# Minibinder designs against a molybdopterin synthase sulfur carrier subunit

The target, the molybdopterin synthase sulfur carrier subunit of *Pyrenophora tritici-repentis*: MAPGKAPAGHFSILYFAAASTFTGKTSEHLPAPVRARHVFTMLEERYPGIGDKVLSSCAVTVNLEYVDIGEEDAEQQIEEGDEVAIIPPVSSG

The starting design, a 93-residue minibinder: HMLLNRLANKYINKVKSGEINVHEAMLIFVGAVKDDPKLKAEWRRRVGSLSRAGKIRAARKMLKELRKEVERVSKKTVNEDIFEWIIEALAAL

The two are predicted to dock like this:
């Protein structure tokens, strides 16, 4: 379920599975614009330990397109109104 | 209709080979519909006159069939919250 429309100057972020458990949220709005690599920095500041515990094994999408945070896509600009999803591994667990 | 089924089979085979996981298959399928004018037009012809609830029901039916096959060939389970998010994404196209 996508969150409501983000306020001006913000993007939406969705948390699934372990990411939702760790943050205590299913979604929120975060300041835009931001480079994709800085999203993880923002999340670590807000949720200490999320990098090692969750994000290291997650896939990330921007507007339904997978991005490789460790490669050239990490410089991709996330704009106002974009939707980012944090998708932990498929295991049921 | 027929183009959509062929696309689904492609991704089911990629899941079977381990090239992509079950969530990737479903998201990439929806992404392909979003980005390919022929596929988007086929989808819109099917659902364009339907209410929001009707579009959701149609998206659920199509993605449930894809989900069933990718779970079968991979022995992995699709996350329910991710499934619902993908349904809403397809319905909104």
């Amino acid at each position: 379920m996508a969150p409501g429309k983000a306020p001006a100057g913000h993007f939406s972020i969705l948390y699934f599975a372990a990411a939702s458990t760790f943050t205590g949220k299913t979604s929120e709005h975060l300041p835009a614009p931001v480079r994709a690599r800085h999203v993880f920095t923002m999340l670590e500041e807000r949720y200490p330990g999320i990098g090692d515990k969750v994000l290291s094994s997650c896939a990330v999408t921007v507007n339904l397109e997978y991005v490789d945070i460790g490669e050239e896509d990490a410089e991709q600009q996330i704009e106002e109104g974009d939707e980012v999803a944090i998708i932990p591994p498929v295991s049921s667990g | 209709h027929m183009l959509l089924n062929r696309l689904a089979n492609k991704y089911i085979n990629k899941v079977k080979s381990g090239e992509i996981n079950v969530h990737e298959a479903m998201l990439i399928f929806v992404g392909a519909v979003k980005d390919d004018p022929k596929l988007k037009a086929e989808w819109r012809r099917r659902v364009g006159s339907l209410s929001r609830a009707g579009k959701i029901r149609a998206a659920r039916k199509m993605l449930k069939e894809l989900r069933k096959e990718v779970e079968r060939v991979s022995k992995k389970t699709v996350n329910e919250d991710i499934f619902e998010w993908i349904i809403e994404a397809l319905a909104a196209l």

The site on the target combines strand residues, including Leu14, Glu83, Ala85 and Ile87, with loops bearing Phe16, Asn63 to Tyr66, and the tail from Pro88 to Gly93. The binder faces it with helices 2 and 5 and the loops preceding them. All structures and effects on binding are computed rather than measured, so they may be mistaken. Each design is made from the baseline, the best design so far, and compared with it.

## N79A

What happens when the binder's Asn79 becomes alanine?

Prediction: N79A is computed to be strongly unfavorable. Asn79, in the loop before helix 5, only grazes target Ala17, yet with alanine the binder cannot be placed reliably. So slight a contact does not explain the loss; the polar side chain may instead stabilize the start of the helix.

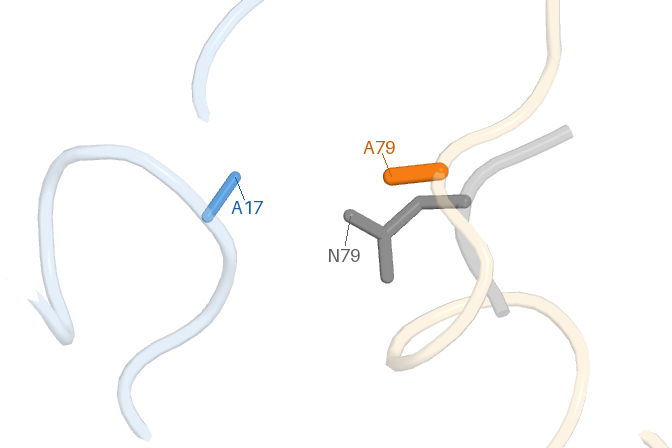
N79A near target Ala17, with the old side chain gray, the new one orange and the target's residues blue. Here and below, any dashes link polar atoms that lie close in one sampled model; only those that persist from model to model count as bonds in the text.

## W85I

How does isoleucine fare in place of Trp85 on binder helix 5?

Prediction: W85I underperforms badly in silico. Tryptophan lies against target Leu14, Phe16, Leu64, Ala85 and Ile87 and hydrogen-bonds to Glu83, whereas isoleucine yields no dependable pose. It is probably too small to cover this patch, and its side chain cannot donate a hydrogen bond.

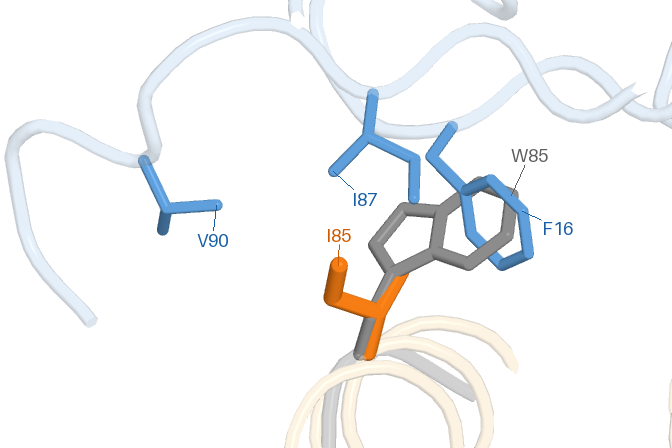
W85I with target Phe16, Ile87 and Val90, the old binder overlaid on the new pose.

## H23V+I28M

What do valine and methionine do on binder helix 2?

Prediction: H23V+I28M is computed to be neutral, so the baseline stays. His23 rests on target Val90, while valine only brushes Tyr66, Ile87 and Val90. Methionine keeps Ile28's contact with target Tyr66.

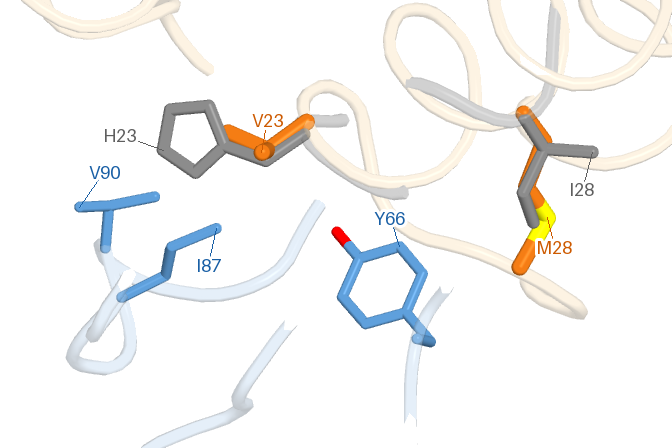
H23V+I28M beside target Tyr66, Ile87 and Val90.

## D35N+T77H+A89K

What follows from changing binder helix 2, a loop and helix 5 together?

Prediction: D35N+T77H+A89K outperforms the baseline in silico and replaces it. Asp35 has no steady partner, but asparagine hydrogen-bonds to target Glu65. Lys89 keeps alanine's contact with target Leu64 and adds a salt bridge to Glu83. Position 77 still only skims the target's tail, and binder Trp85 loses target Ile87. Removing a negative charge and adding a positive one plausibly suits the two glutamates, though no substitution is tested alone.

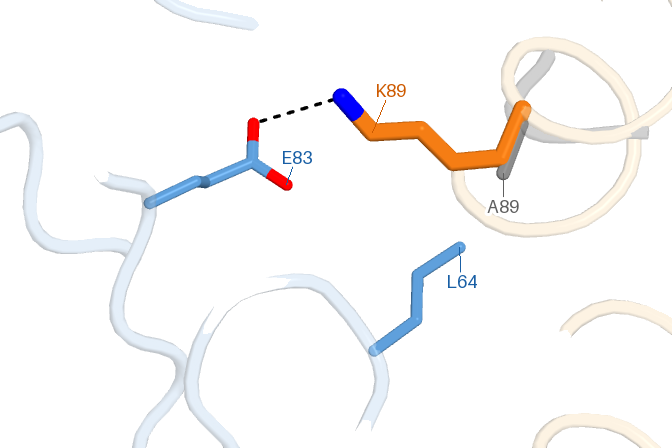
A89K with target Leu64 and Glu83.

## L27Y+W85R

What if the binder carries tyrosine at 27 and arginine at 85?

Prediction: L27Y+W85R is computed to be highly unfavorable. The pose shifts, and position 27 leaves target Tyr66 for Leu14, Phe16, Leu64, Ala85 and Glu83, the tryptophan's former partners. Arg85 forms a salt bridge with target Glu83 and hydrogen-bonds to Ser12 and the backbone of Pro3 and Gly4. These polar links apparently cannot make up for the lost arrangement.

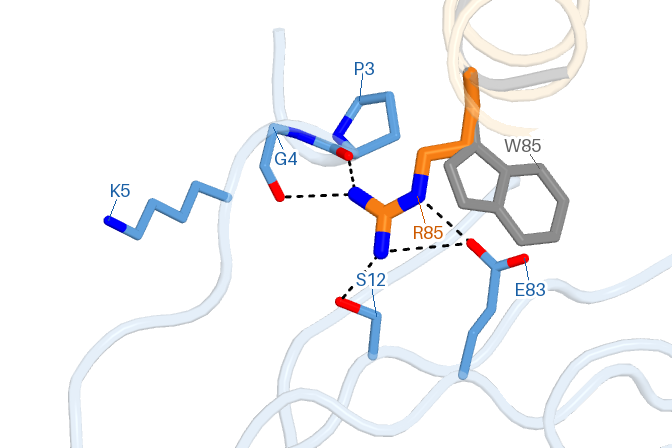
W85R with target Pro3, Gly4, Ser12 and Glu83, the old binder overlaid on the new pose.

## H77L

Does leucine at binder loop position 77 make a difference?

Prediction: H77L ties with the baseline in silico and is not kept. Both side chains only graze the target's tail. Binder Lys76 gains hydrogen bonds to target Ser92 and binder Ile82 meets target Pro88, perhaps offset by contacts that helix 2 loses with target Asn63, Tyr66 and Val90.

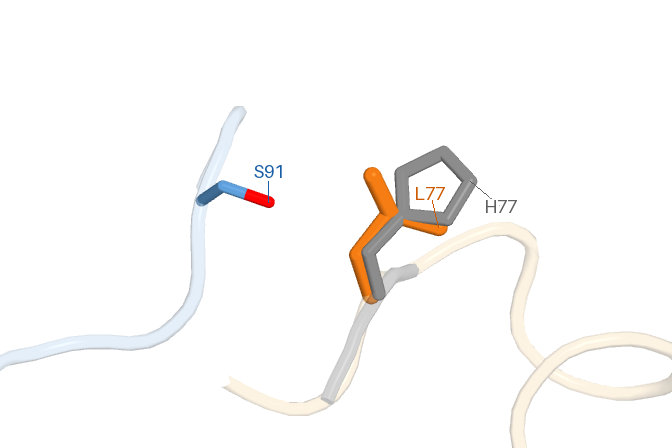
H77L near target Ser91.

## E24L+W85M+K89Y

How do leucine, methionine and tyrosine fare on the binder's contacting helices?

Prediction: E24L+W85M+K89Y underperforms by a wide margin in silico. In the baseline, these positions engage target Tyr66, the hydrophobic patch and Glu83; afterward, no trustworthy pose emerges. Losing tryptophan is a likely cause, given W85I, but the other substitutions may contribute.

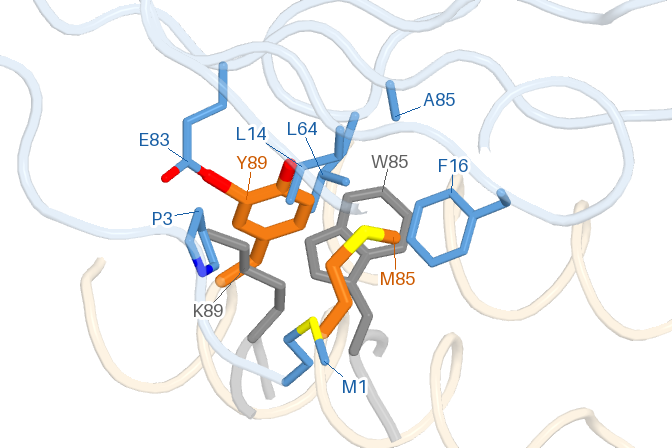
W85M+K89Y among target residues including Leu14, Phe16, Leu64 and Glu83.

## K75G+K76E

What comes of replacing two lysines in the binder loop before helix 5?

Prediction: K75G+K76E is computed to be favorable and becomes the baseline. Lys75 hardly reaches target Gly93, whereas glycine makes a backbone-to-backbone hydrogen bond with it. Glu76 rests on target Val90 as lysine does. Binder His23 gains target Ile87 and a hydrogen bond to the Pro88 backbone, while the backbone of binder Glu24 bonds to target Tyr66. Glycine's flexibility may help the loop fit the tail, although the change in charge could also matter.

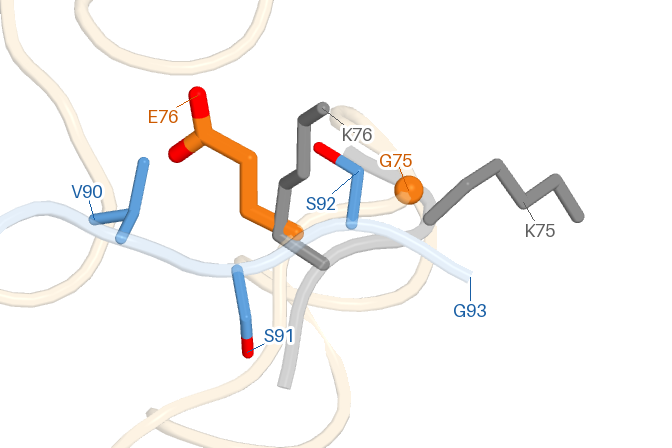
K75G+K76E along target Val90, Ser91, Ser92 and Gly93.

## L27I

How does swapping the binder's Leu27 for its isomer play out?

Prediction: L27I slightly outperforms the baseline in silico and is carried forward. This helix 2 position keeps target Tyr66 and Ile87 and adds Leu64, while binder Trp85 regains target Ile87. Branching nearer the backbone seems to fit this nonpolar surface a little more closely.

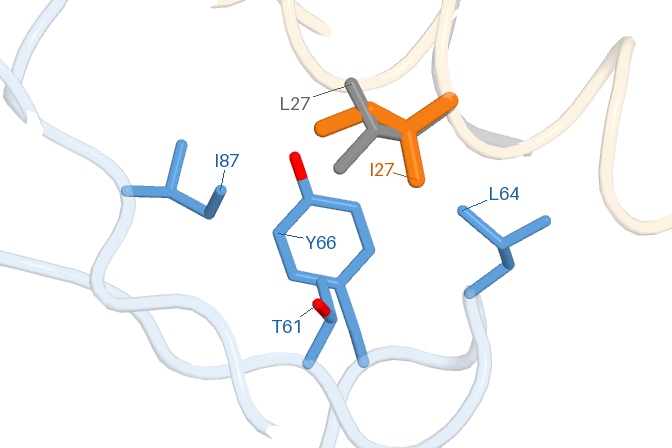
L27I with target Thr61, Leu64, Tyr66 and Ile87.

## E76T

What does threonine do at binder loop position 76?

Prediction: E76T makes little computed difference and is not adopted. Like glutamate, threonine lies against target Val90, suggesting that a negative charge is dispensable here. The loop loses backbone hydrogen bonds to target Ser91 and Gly93, while binder Glu88 picks up target Met1.

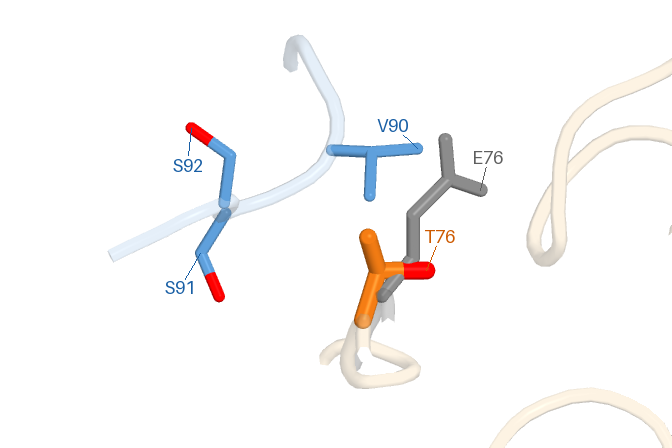
E76T beside target Val90, Ser91 and Ser92.

## R46L+N79D+E88M

What if aspartate at binder position 79 accompanies nonpolar substitutions on helices 3 and 5?

Prediction: R46L+N79D+E88M comes out level in silico, leaving the baseline unchanged. Position 46 has no steady target contact either way, and Met88 gives up glutamate's light touch on the target's N-terminus. Asp79, like asparagine, skims target Phe16 and Ala17. Both side chains can cap a helix, which might explain why aspartate is tolerated and alanine is not.

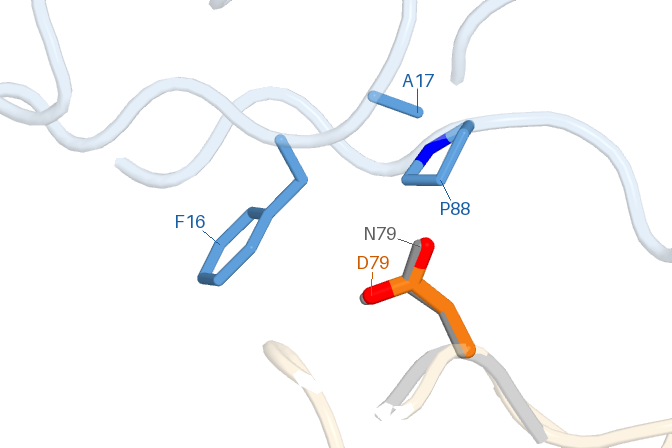
N79D near target Phe16, Ala17 and Pro88.

## W85V

How does the binder respond to valine at position 85?

Prediction: The computed effect of W85V is severely unfavorable. Valine leaves the tryptophan's hydrophobic patch and Glu83 hydrogen bond for target Ala2 and Pro3. The binder shifts, and its His23 loses target Ile87 and Pro88. A small nonpolar side chain again seems unable to anchor the pose.

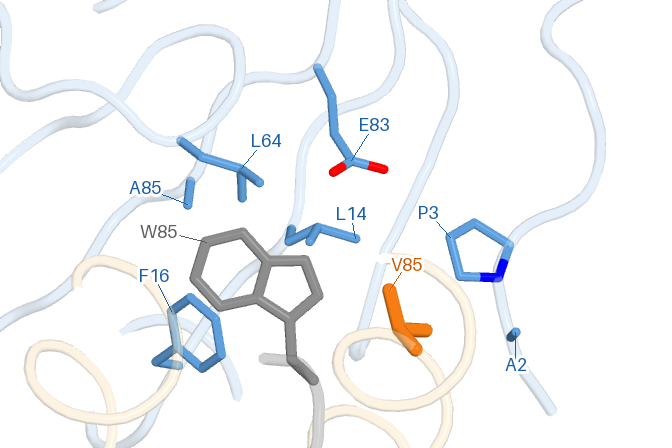
W85V with target residues including Ala2, Pro3, Phe16 and Glu83.

## I27V

What happens when the binder's Ile27 is shortened by one carbon?

Prediction: I27V roughly matches the baseline in silico, and isoleucine stays. Valine holds target Leu64 and Tyr66 but no longer reaches Ile87, so that last contact appears optional.

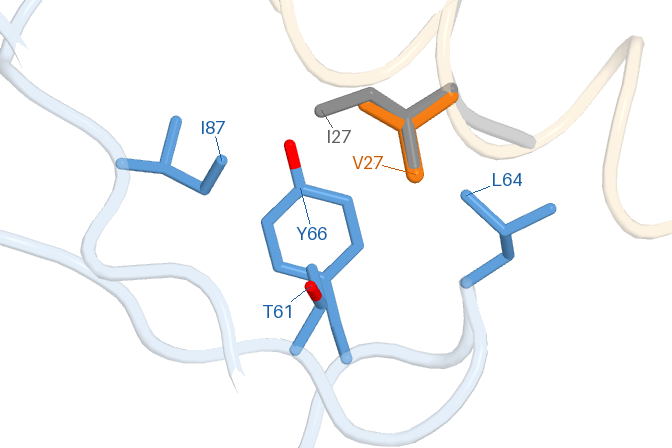
I27V with target Thr61, Leu64, Tyr66 and Ile87.

## E76S

How does serine compare with the binder's Glu76?

Prediction: E76S is computed to be neutral and is set aside. Packing against target Val90 gives way to glancing contacts along the tail, while binder Glu88 gains a hydrogen bond to the backbone of target Met1. Side-chain length seems to matter little at position 76.

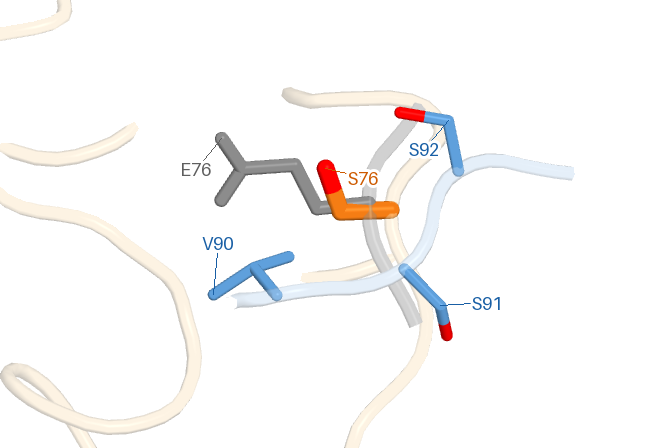
E76S beside target Val90, Ser91 and Ser92.

## M2L+A53K+H77K

What results from lysine at binder position 77, with substitutions on helices 1 and 4?

Prediction: In silico, M2L+A53K+H77K performs much like the baseline, which stands. Binder positions 2 and 53 make no lasting target contact before or after. Lys77 loses histidine's packing against target Ser92 and Gly93 but keeps the backbone hydrogen bond with Ser91, a link that needs no side-chain atoms.

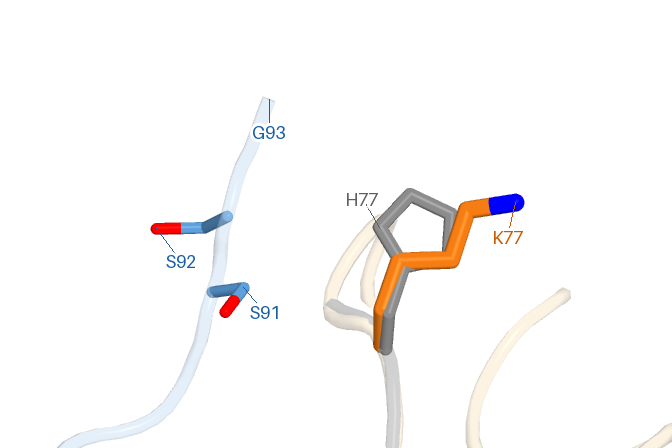
H77K along target Ser91, Ser92 and Gly93.

## E24Q+I28K+N79D

What is the effect of altering charges on binder helix 2 and at position 79?

Prediction: E24Q+I28K+N79D is computed to be about even with the baseline and is not retained. Gln24 and Lys28 still lie against target Tyr66, though position 24 loses its backbone hydrogen bond. Their methylene groups probably supply enough surface for the ring. Asp79 keeps asparagine's faint contact with target Phe16 and Ala17.

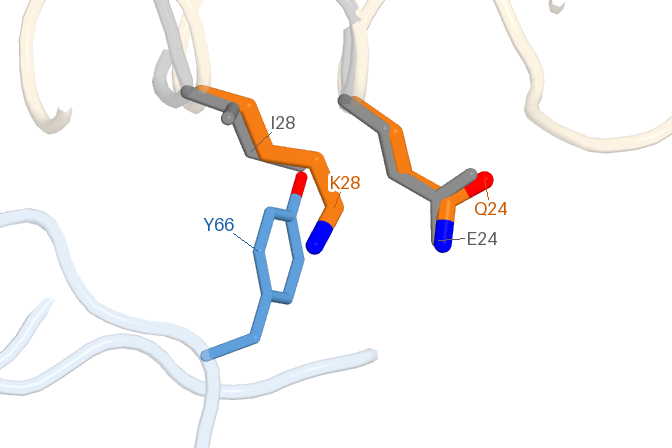
E24Q+I28K around target Tyr66.

## L27I+D35N+K75G+K76E+T77H+A89K

The best design overall carries these six substitutions. It far outperforms the start in silico, and its interface is predicted with confidence.

Its sequence: HMLLNRLANKYINKVKSGEINVHEAMIIFVGAVKNDPKLKAEWRRRVGSLSRAGKIRAARKMLKELRKEVERVSGEHVNEDIFEWIIEKLAAL

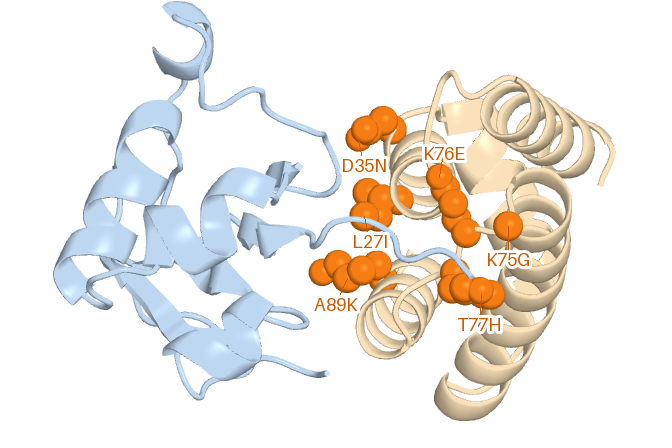
The whole final complex, with the target pale blue, the binder pale orange and side chains that differ from the start as orange spheres.

## What does this target want from a binder?

The predictions favor tryptophan at binder position 85, covering target Leu14, Phe16, Leu64, Ala85 and Ile87 while hydrogen-bonding to Glu83. Beside it, binder Asp81 and Ile82 lie against target Phe16. On helix 2, they favor isoleucine or valine at 27 against target Leu64 and Tyr66, while positions 24 and 28 accept varied side chains that reach the tyrosine.

Around this core, the favored designs pair binder Asn35 with target Glu65 and binder Lys89 with target Glu83. They meet the target's tail through backbone hydrogen bonds from Gly75 and position 77, with latitude in the side chains at 76 and 77. These features come from grouped substitutions, so their separate contributions are uncertain.

The predictions also favor asparagine or aspartate at binder position 79. They weigh against alanine there, and against every tested design that replaces Trp85.